Client: The target is the ATP-dependent Clp protease adapter protein ClpS from Treponema denticola: MELKKQAQKGTIISEKFIEPENYRVILLNDDFTPMDFVVAVLISIFNKSQEEAETLMFKVHKTGQASVGIYVYDIATTKCFQVLTAAKNNNFPLQCKVEKV

The starting antibody Fv, with heavy (H:) and light (L:) chains each numbered sequentially, is: VH: EVQLVQSGAEVKKPGASVKVSCKASGYNFTDSSIHWVRQAPGQGLEWIGGIKFSNGNTKYRQKFQGRVTMTADTSTSTVYMELSSLRSEDTAVYYCARPPPKELLPSDNVFYDVWGQGTLVTVSS VL: DVQVTQSPSSLSASVGDRVTITCRSSQSLVDSYGYIYLSWYLHKPGKAPQLLIYEASNRASGVPDRFSGSGSGTDFTLTISSLQPEDFATYYCMQSAYGTITFGQGTKVEIK

The predicted pose of the binder on its target:
Amino acid sequence: MELKKQAQKGTIISEKFIEPENYRVILLNDDFTPMDFVVAVLISIFNKSQEEAETLMFKVHKTGQASVGIYVYDIATTKCFQVLTAAKNNNFPLQCKVEKV
Amino acid sequence: EVQLVQSGAEVKKPGASVKVSCKASGYNFTDSSIHWVRQAPGQGLEWIGGIKFSNGNTKYRQKFQGRVTMTADTSTSTVYMELSSLRSEDTAVYYCARPPPKELLPSDNVFYDVWGQGTLVTVSS
Amino acid sequence: DVQVTQSPSSLSASVGDRVTITCRSSQSLVDSYGYIYLSWYLHKPGKAPQLLIYEASNRASGVPDRFSGSGSGTDFTLTISSLQPEDFATYYCMQSAYGTITFGQGTKVEIK
């Protein structure tokens, strides 16, 4: 997670801050959100394959929650917002949270 | 022994609120939920909504949205259902019920294996 | 909301009779994984409801063998193979698919 400065030919190269992927997005289980909807969310928002999405969906169900990806902060919060919006639009109470790794 | 024990009968006037408690015991409350179902005189069973103990996440039947509030106190393993702006049509026996804990079943299927004893709420002038 | 309709609304029967109650859903209650979101309850006045059948055909713990459930999709059946005196009650089906919970209107089973 360390920013590294690169120098070339004695010139200070403009550095671009690379934000580390330090945030996990977690889906929380509930009694009402259909399993098919959770799979659809994992494919469309988190770019999971069908098989990966089903594995994660069953993990959310069995353990109460699951980490579904690790991202930089801005992307993690955007994906969580997309989940909450999709759930709200379908009248499901599916919850999503972002935690630092 | 798995039990759901509810608070006693209530008599209320129209426009008032009622708060019914449901205390769970005899099982692991991690990721568990409590739902509420009522039966008015001469009527069938009617689902009101549910709450998850661990995070307070709720879902209410649209008919009750804006009048019902469910809360959980994890320290006492107790769920509360508060119904406001009471009308005579709200006279019913109110039941709490639990879906089985997830470690027993792999699906998200809701069905109620344990029920509270019921709480009669009477709304009259 | 998904509606479930029971038939008949009431029936009269004698001890030993075979009783059949149907429940029809306005939408399929089976998901892509084969789970069936239909359950059956027995309810007597002054008592809490009792689970009989879950996932259409699974008998709940302690429920006698005379109770059985069948069906898939939109059409479901509760059967009592030989009615006993303690079986005179009102029976409800319940759907739990699609993010809401809906009970049928009930079937009252009365002594003939």

Consultant: Every structure and outcome here is a prediction, and none rests on a binding measurement.

Client: What does histidine in place of L:Ser32 do? That CDR-L1 serine hydrogen-bonds to target Asp36.

Consultant: It is expected to hurt. The mutant has no reliable placement on the target; perhaps the ring is too bulky to replace a small hydroxyl.

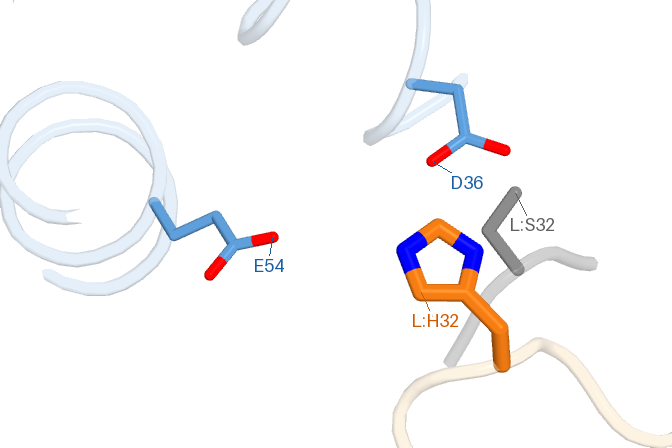
Histidine in place of L:Ser32, with target Asp36 and Glu54; old side chains are gray, new ones orange and target residues blue. These views use one predicted model apiece and draw its polar contacts as dashes; only those that persist from model to model count as bonds in the text.

Client: And glutamine in place of H:Asp31, a CDR-H1 residue with no consistent target contact?

Consultant: The calculation is indifferent, so the template, our best design so far, stays. Glutamine only grazes target Gly64, apparently too peripheral to matter.

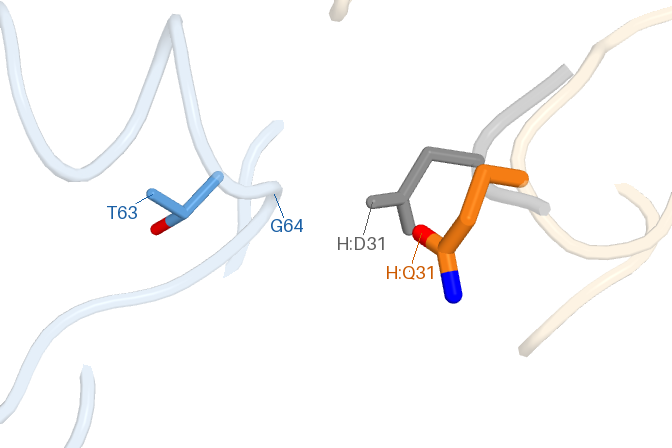
Glutamine in place of H:Asp31, with target Thr63 and Gly64.

Client: In CDR-H3, what about tyrosine in place of H:Lys102, which brushes target His61, Lys62 and Gly64?

Consultant: The calculation disfavors it. The complex becomes uncertain, possibly because a rigid ring fits less easily than a flexible chain.

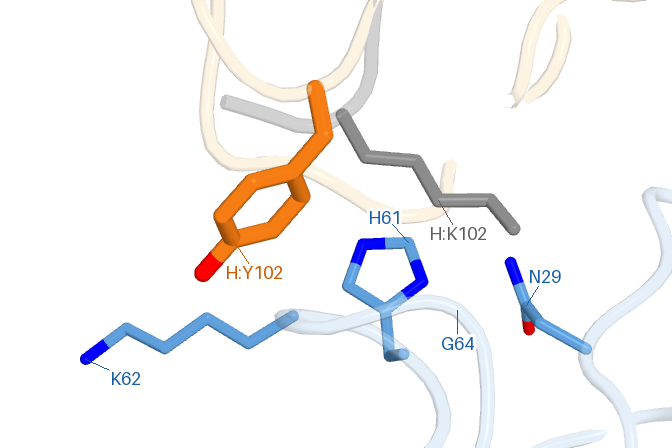
Tyrosine in place of H:Lys102, with target Asn29, His61, Lys62 and Gly64.

Client: Consider glutamine in place of L:Tyr33. This CDR-L1 ring lies against target Met35, Glu54, Met57 and Phe58, and hydrogen-bonds to Glu54.

Consultant: That mutation is expected to hurt, and no dependable binding geometry emerges. A polar amide probably covers this largely hydrophobic, helical patch poorly.

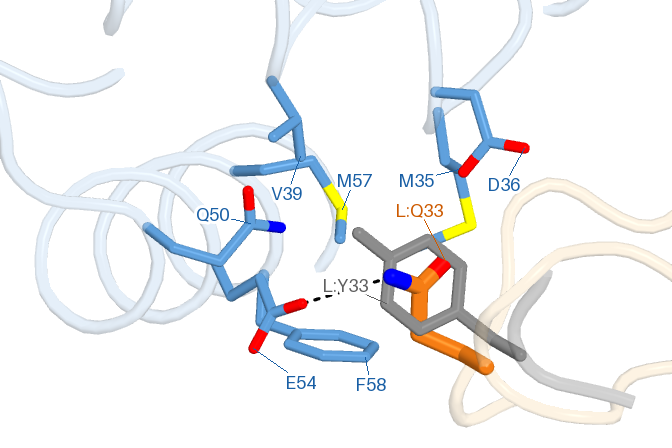
Glutamine in place of L:Tyr33, with target residues including Met35, Glu54, Met57 and Phe58.

Client: How about leucine in place of H:Pro106, whose CDR-H3 backbone hydrogen-bonds to target His61?

Consultant: Little change is expected, and proline stays. Leucine rests against target Lys62, but the backbone bonds from this position and H:Ser107 to His61 disappear, so gain and loss may cancel.

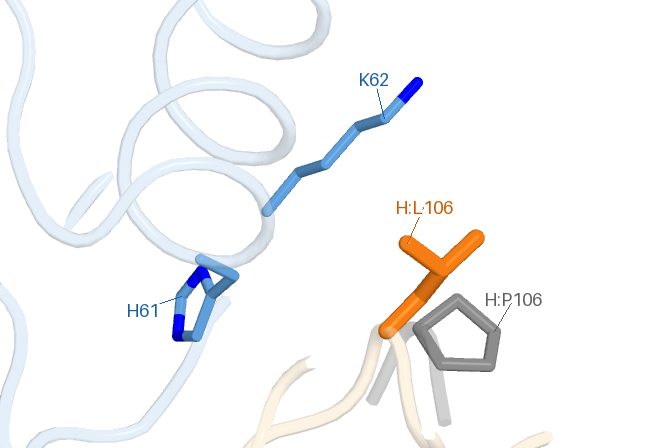
Leucine in place of H:Pro106, with target His61 and Lys62.

Client: What of lysine in place of H:His35? This CDR-H1 histidine hydrogen-bonds to target Asp31 and sits against Phe32.

Consultant: It is disfavored by the calculation, which cannot place the mutant confidently. Although a positive charge might suit aspartate, the ring's shape and bonding geometry seem to matter more.

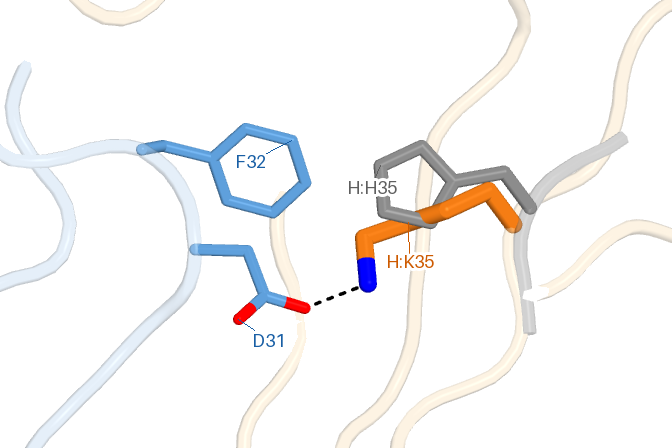
Lysine in place of H:His35, with target Asp31 and Phe32.

Client: In the same loop, what about tyrosine in place of H:Ser33, which also hydrogen-bonds to target Asp31?

Consultant: This is expected to help greatly, and the mutant becomes the template. Tyrosine gives up that bond but lies across target Asp30, Asp31 and Phe32. Elsewhere, H:Asn57 gains contact with target Gln95, while H:Pro106 loses its bond to His61. Broad coverage of the target loop likely outweighs the lost bonds.

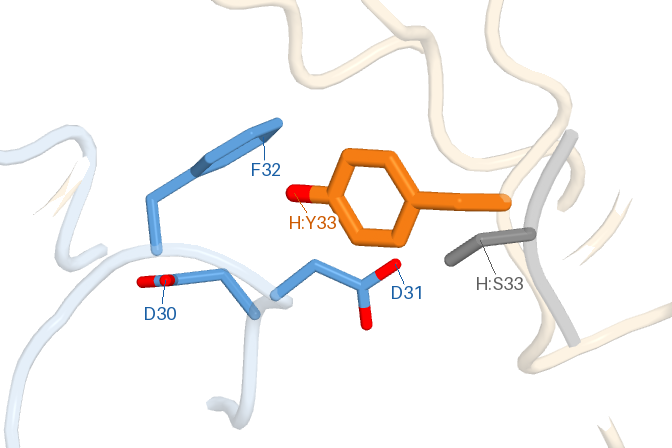
Tyrosine in place of H:Ser33, with target Asp30, Asp31 and Phe32.

Client: Take serine in place of H:Asp108, in CDR-H3. The aspartate hydrogen-bonds to target Asn29 and His61, leans on His61, and sits near Asp31.

Consultant: The calculation favors it, so it joins the template. Serine still touches His61, without either hydrogen bond. Removing repulsion from the negatively charged target Asp31 plausibly more than repays that loss.

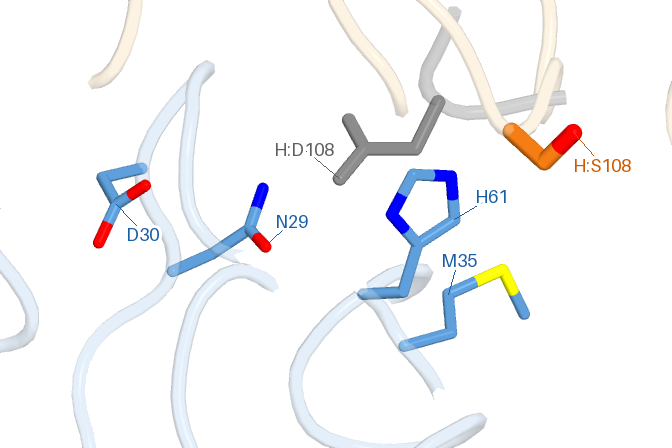
Serine in place of H:Asp108, with target Asn29, Asp30, Met35 and His61.

Client: What happens with isoleucine in place of L:Tyr33, the ring covering target Met35, Glu54, Met57 and Phe58?

Consultant: It is expected to hurt badly, and the modelled arrangement is unreliable. Since glutamine is also disfavored, neither hydrophobicity nor polarity alone seems enough; tyrosine offers both a broad face and a hydroxyl.

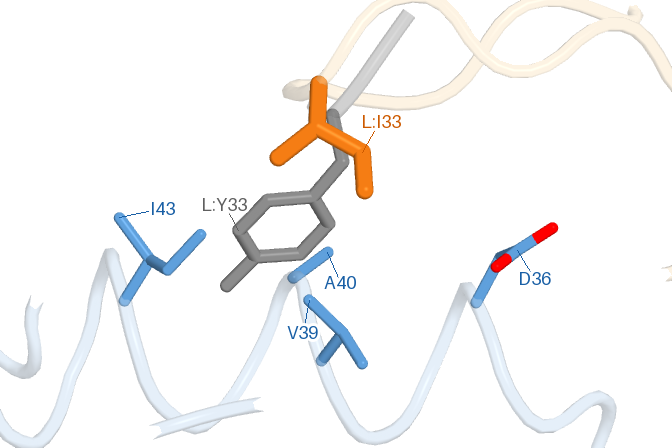
Isoleucine in place of L:Tyr33, with the old binder overlaid on the new pose and target Asp36, Val39, Ala40 and Ile43 drawn.

Client: And methionine in place of L:Asp31, which skims target Met35 and Asp36 from CDR-L1?

Consultant: That mutant is disfavored. Methionine just reaches target Pro34, while CDR-H3 gains some contacts and loses the H:Ser107 bond to target His61. These mixed shifts do not clearly explain the result.

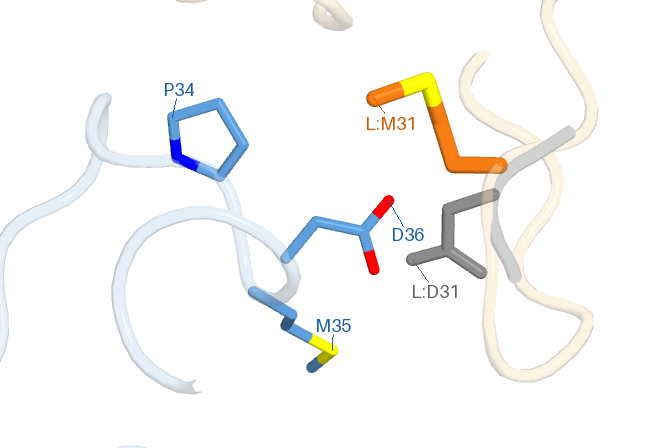
Methionine in place of L:Asp31, with target Pro34, Met35 and Asp36.

Client: Further along that loop, how does leucine in place of L:Tyr35 fare? The tyrosine rests on target Met35.

Consultant: The swap is expected to hurt. Leucine keeps that contact, though H:Ser107 loses its backbone bond to target His61. An aromatic ring may suit methionine's sulfur better than a branched chain does.

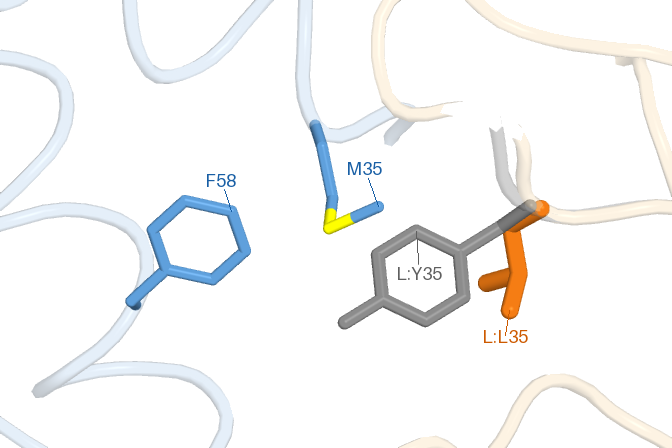
Leucine in place of L:Tyr35, with target Met35 and Phe58.

Client: In CDR-L3, what about tyrosine in place of L:Gly99, whose backbone hydrogen-bonds to that of target Phe32?

Consultant: The calculation strongly disfavors it and finds no trustworthy arrangement. Backbones this close probably leave no room for a ring, or the loop may need glycine's flexibility.

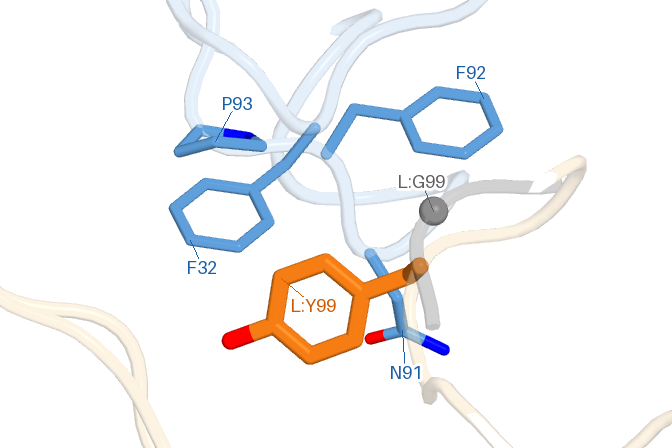
Tyrosine in place of L:Gly99, with target Phe32, Asn91, Phe92 and Pro93.

Client: Consider phenylalanine in place of H:Asn57. This CDR-H2 asparagine hydrogen-bonds to the backbone of target Pro93 and contacts Gln95.

Consultant: It is expected to hurt. Phenylalanine still meets Gln95, but the bond goes, as does H:Lys59's packing against Pro93. A new backbone bond from L:Ser32 to target Asp36 apparently cannot compensate.

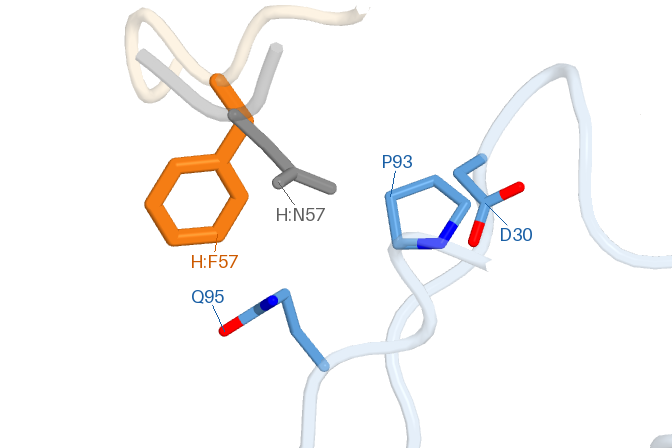
Phenylalanine in place of H:Asn57, with target Asp30, Pro93 and Gln95.

Client: And leucine in place of H:Lys52, which hydrogen-bonds from CDR-H2 to the backbone of target Asn29?

Consultant: Leucine is disfavored by the calculation. It only brushes Asn29, and its side chain's inability to donate a hydrogen bond is the likely cost.

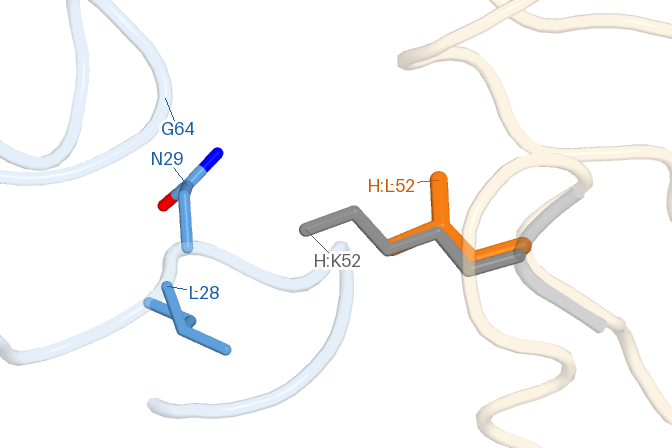
Leucine in place of H:Lys52, with target Leu28, Asn29 and Gly64.

Client: What about lysine in place of H:Thr58, a CDR-H2 residue in glancing contact with target Pro93?

Consultant: It is expected to help slightly and enters the template. Lysine makes equally faint contact with Pro93, so the contacts leave this small gain unexplained.

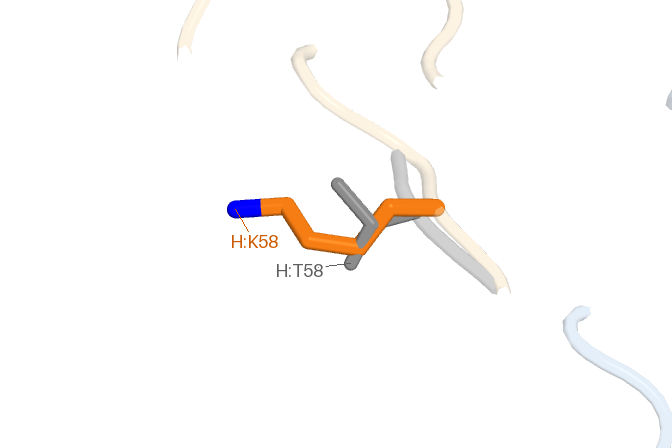
Lysine in place of H:Thr58, with no target residue near enough to draw.

Client: How does leucine in place of H:Lys102 do? In this template, the lysine lies against target His61.

Consultant: It comes out about even, so lysine stays. Leucine skims target Asn29 and His61 through Gly64, while H:Ser107 gains bonds to Asn29 and the His61 backbone. The position seems not to require a charge, although tyrosine is disfavored on the starting template.

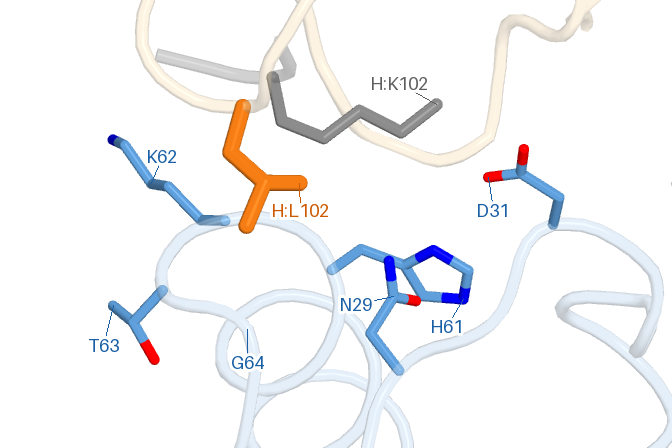
Leucine in place of H:Lys102, with target Asn29, Asp31 and His61 through Gly64.

Client: What of asparagine in place of H:Lys52, the lysine bonded to the backbone of target Asn29?

Consultant: That is expected to hurt. Asparagine holds no consistent target contact, despite new CDR-H3 contacts with target His61 and Lys62. Together with leucine's result, this suggests the position needs both reach and a hydrogen-bond donor.

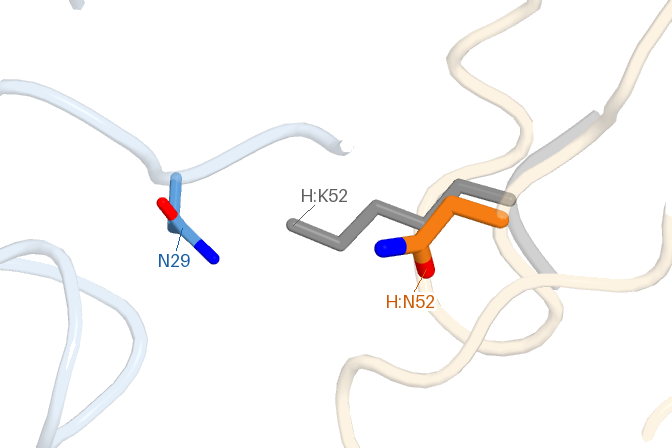
Asparagine in place of H:Lys52, with target Asn29.

Client: And arginine in place of H:His35, which bonds to target Asp31 and nestles against Phe32?

Consultant: The calculation disfavors it heavily, and the mutant's placement is uncertain. As with lysine, a long cationic chain probably cannot fit where the compact ring does.

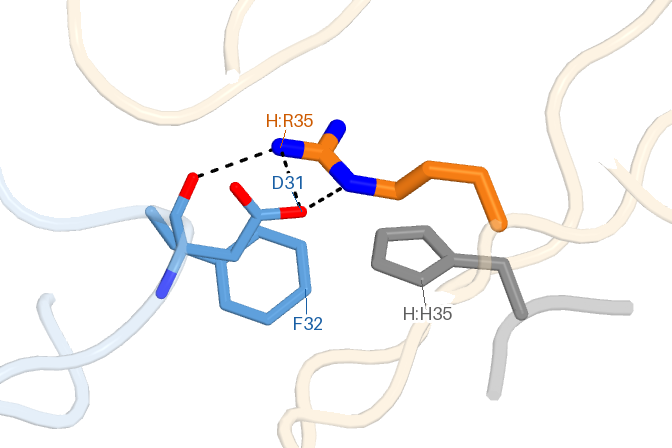
Arginine in place of H:His35, with target Asp31 and Phe32.

Client: Which design is best overall?

Consultant: The one with tyrosine in place of H:Ser33, serine in place of H:Asp108 and lysine in place of H:Thr58. It is strongly favored over the start, and its interface is confidently predicted: VH: EVQLVQSGAEVKKPGASVKVSCKASGYNFTDSYIHWVRQAPGQGLEWIGGIKFSNGNKKYRQKFQGRVTMTADTSTSTVYMELSSLRSEDTAVYYCARPPPKELLPSSNVFYDVWGQGTLVTVSS VL: DVQVTQSPSSLSASVGDRVTITCRSSQSLVDSYGYIYLSWYLHKPGKAPQLLIYEASNRASGVPDRFSGSGSGTDFTLTISSLQPEDFATYYCMQSAYGTITFGQGTKVEIK

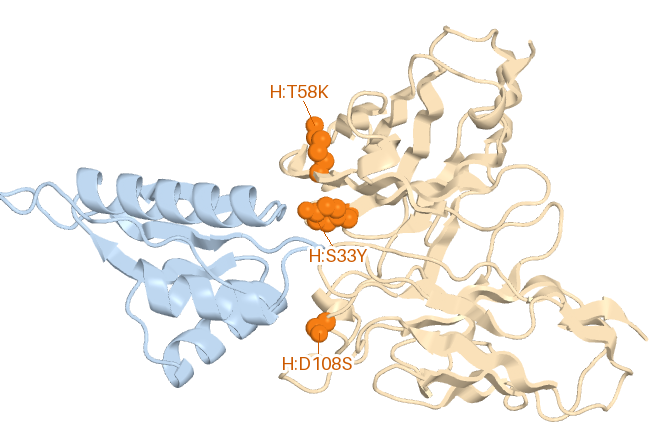
The whole final complex, with the target pale blue, the binder pale orange and the mutated side chains as orange spheres.

Client: So what does this target want from a binder?

Consultant: The predictions favor covering the target's Asp30 to Phe32 loop with rings: tyrosine at H:33, histidine at H:35 and the framework's H:Trp47, with H:Val110 alongside. Near that acidic loop, they prefer small, neutral serine to aspartate at H:108, and glycine to tyrosine at L:99.

On the target's helices, they favor L:Tyr33 and L:Tyr35 around Met35, and small, polar L:Ser32 beside Asp36. Hydrogen bonds to the target backbone complete the modelled interface: H:Lys52 to Asn29, H:Asn57 to Pro93 and H:Lys59 to Asn91.

They argue against long cations at H:35, added bulk at L:32 or L:99, nonaromatic replacements for those light-chain tyrosines, and side chains at H:52 or H:57 that cannot reach and hydrogen-bond to the target backbone.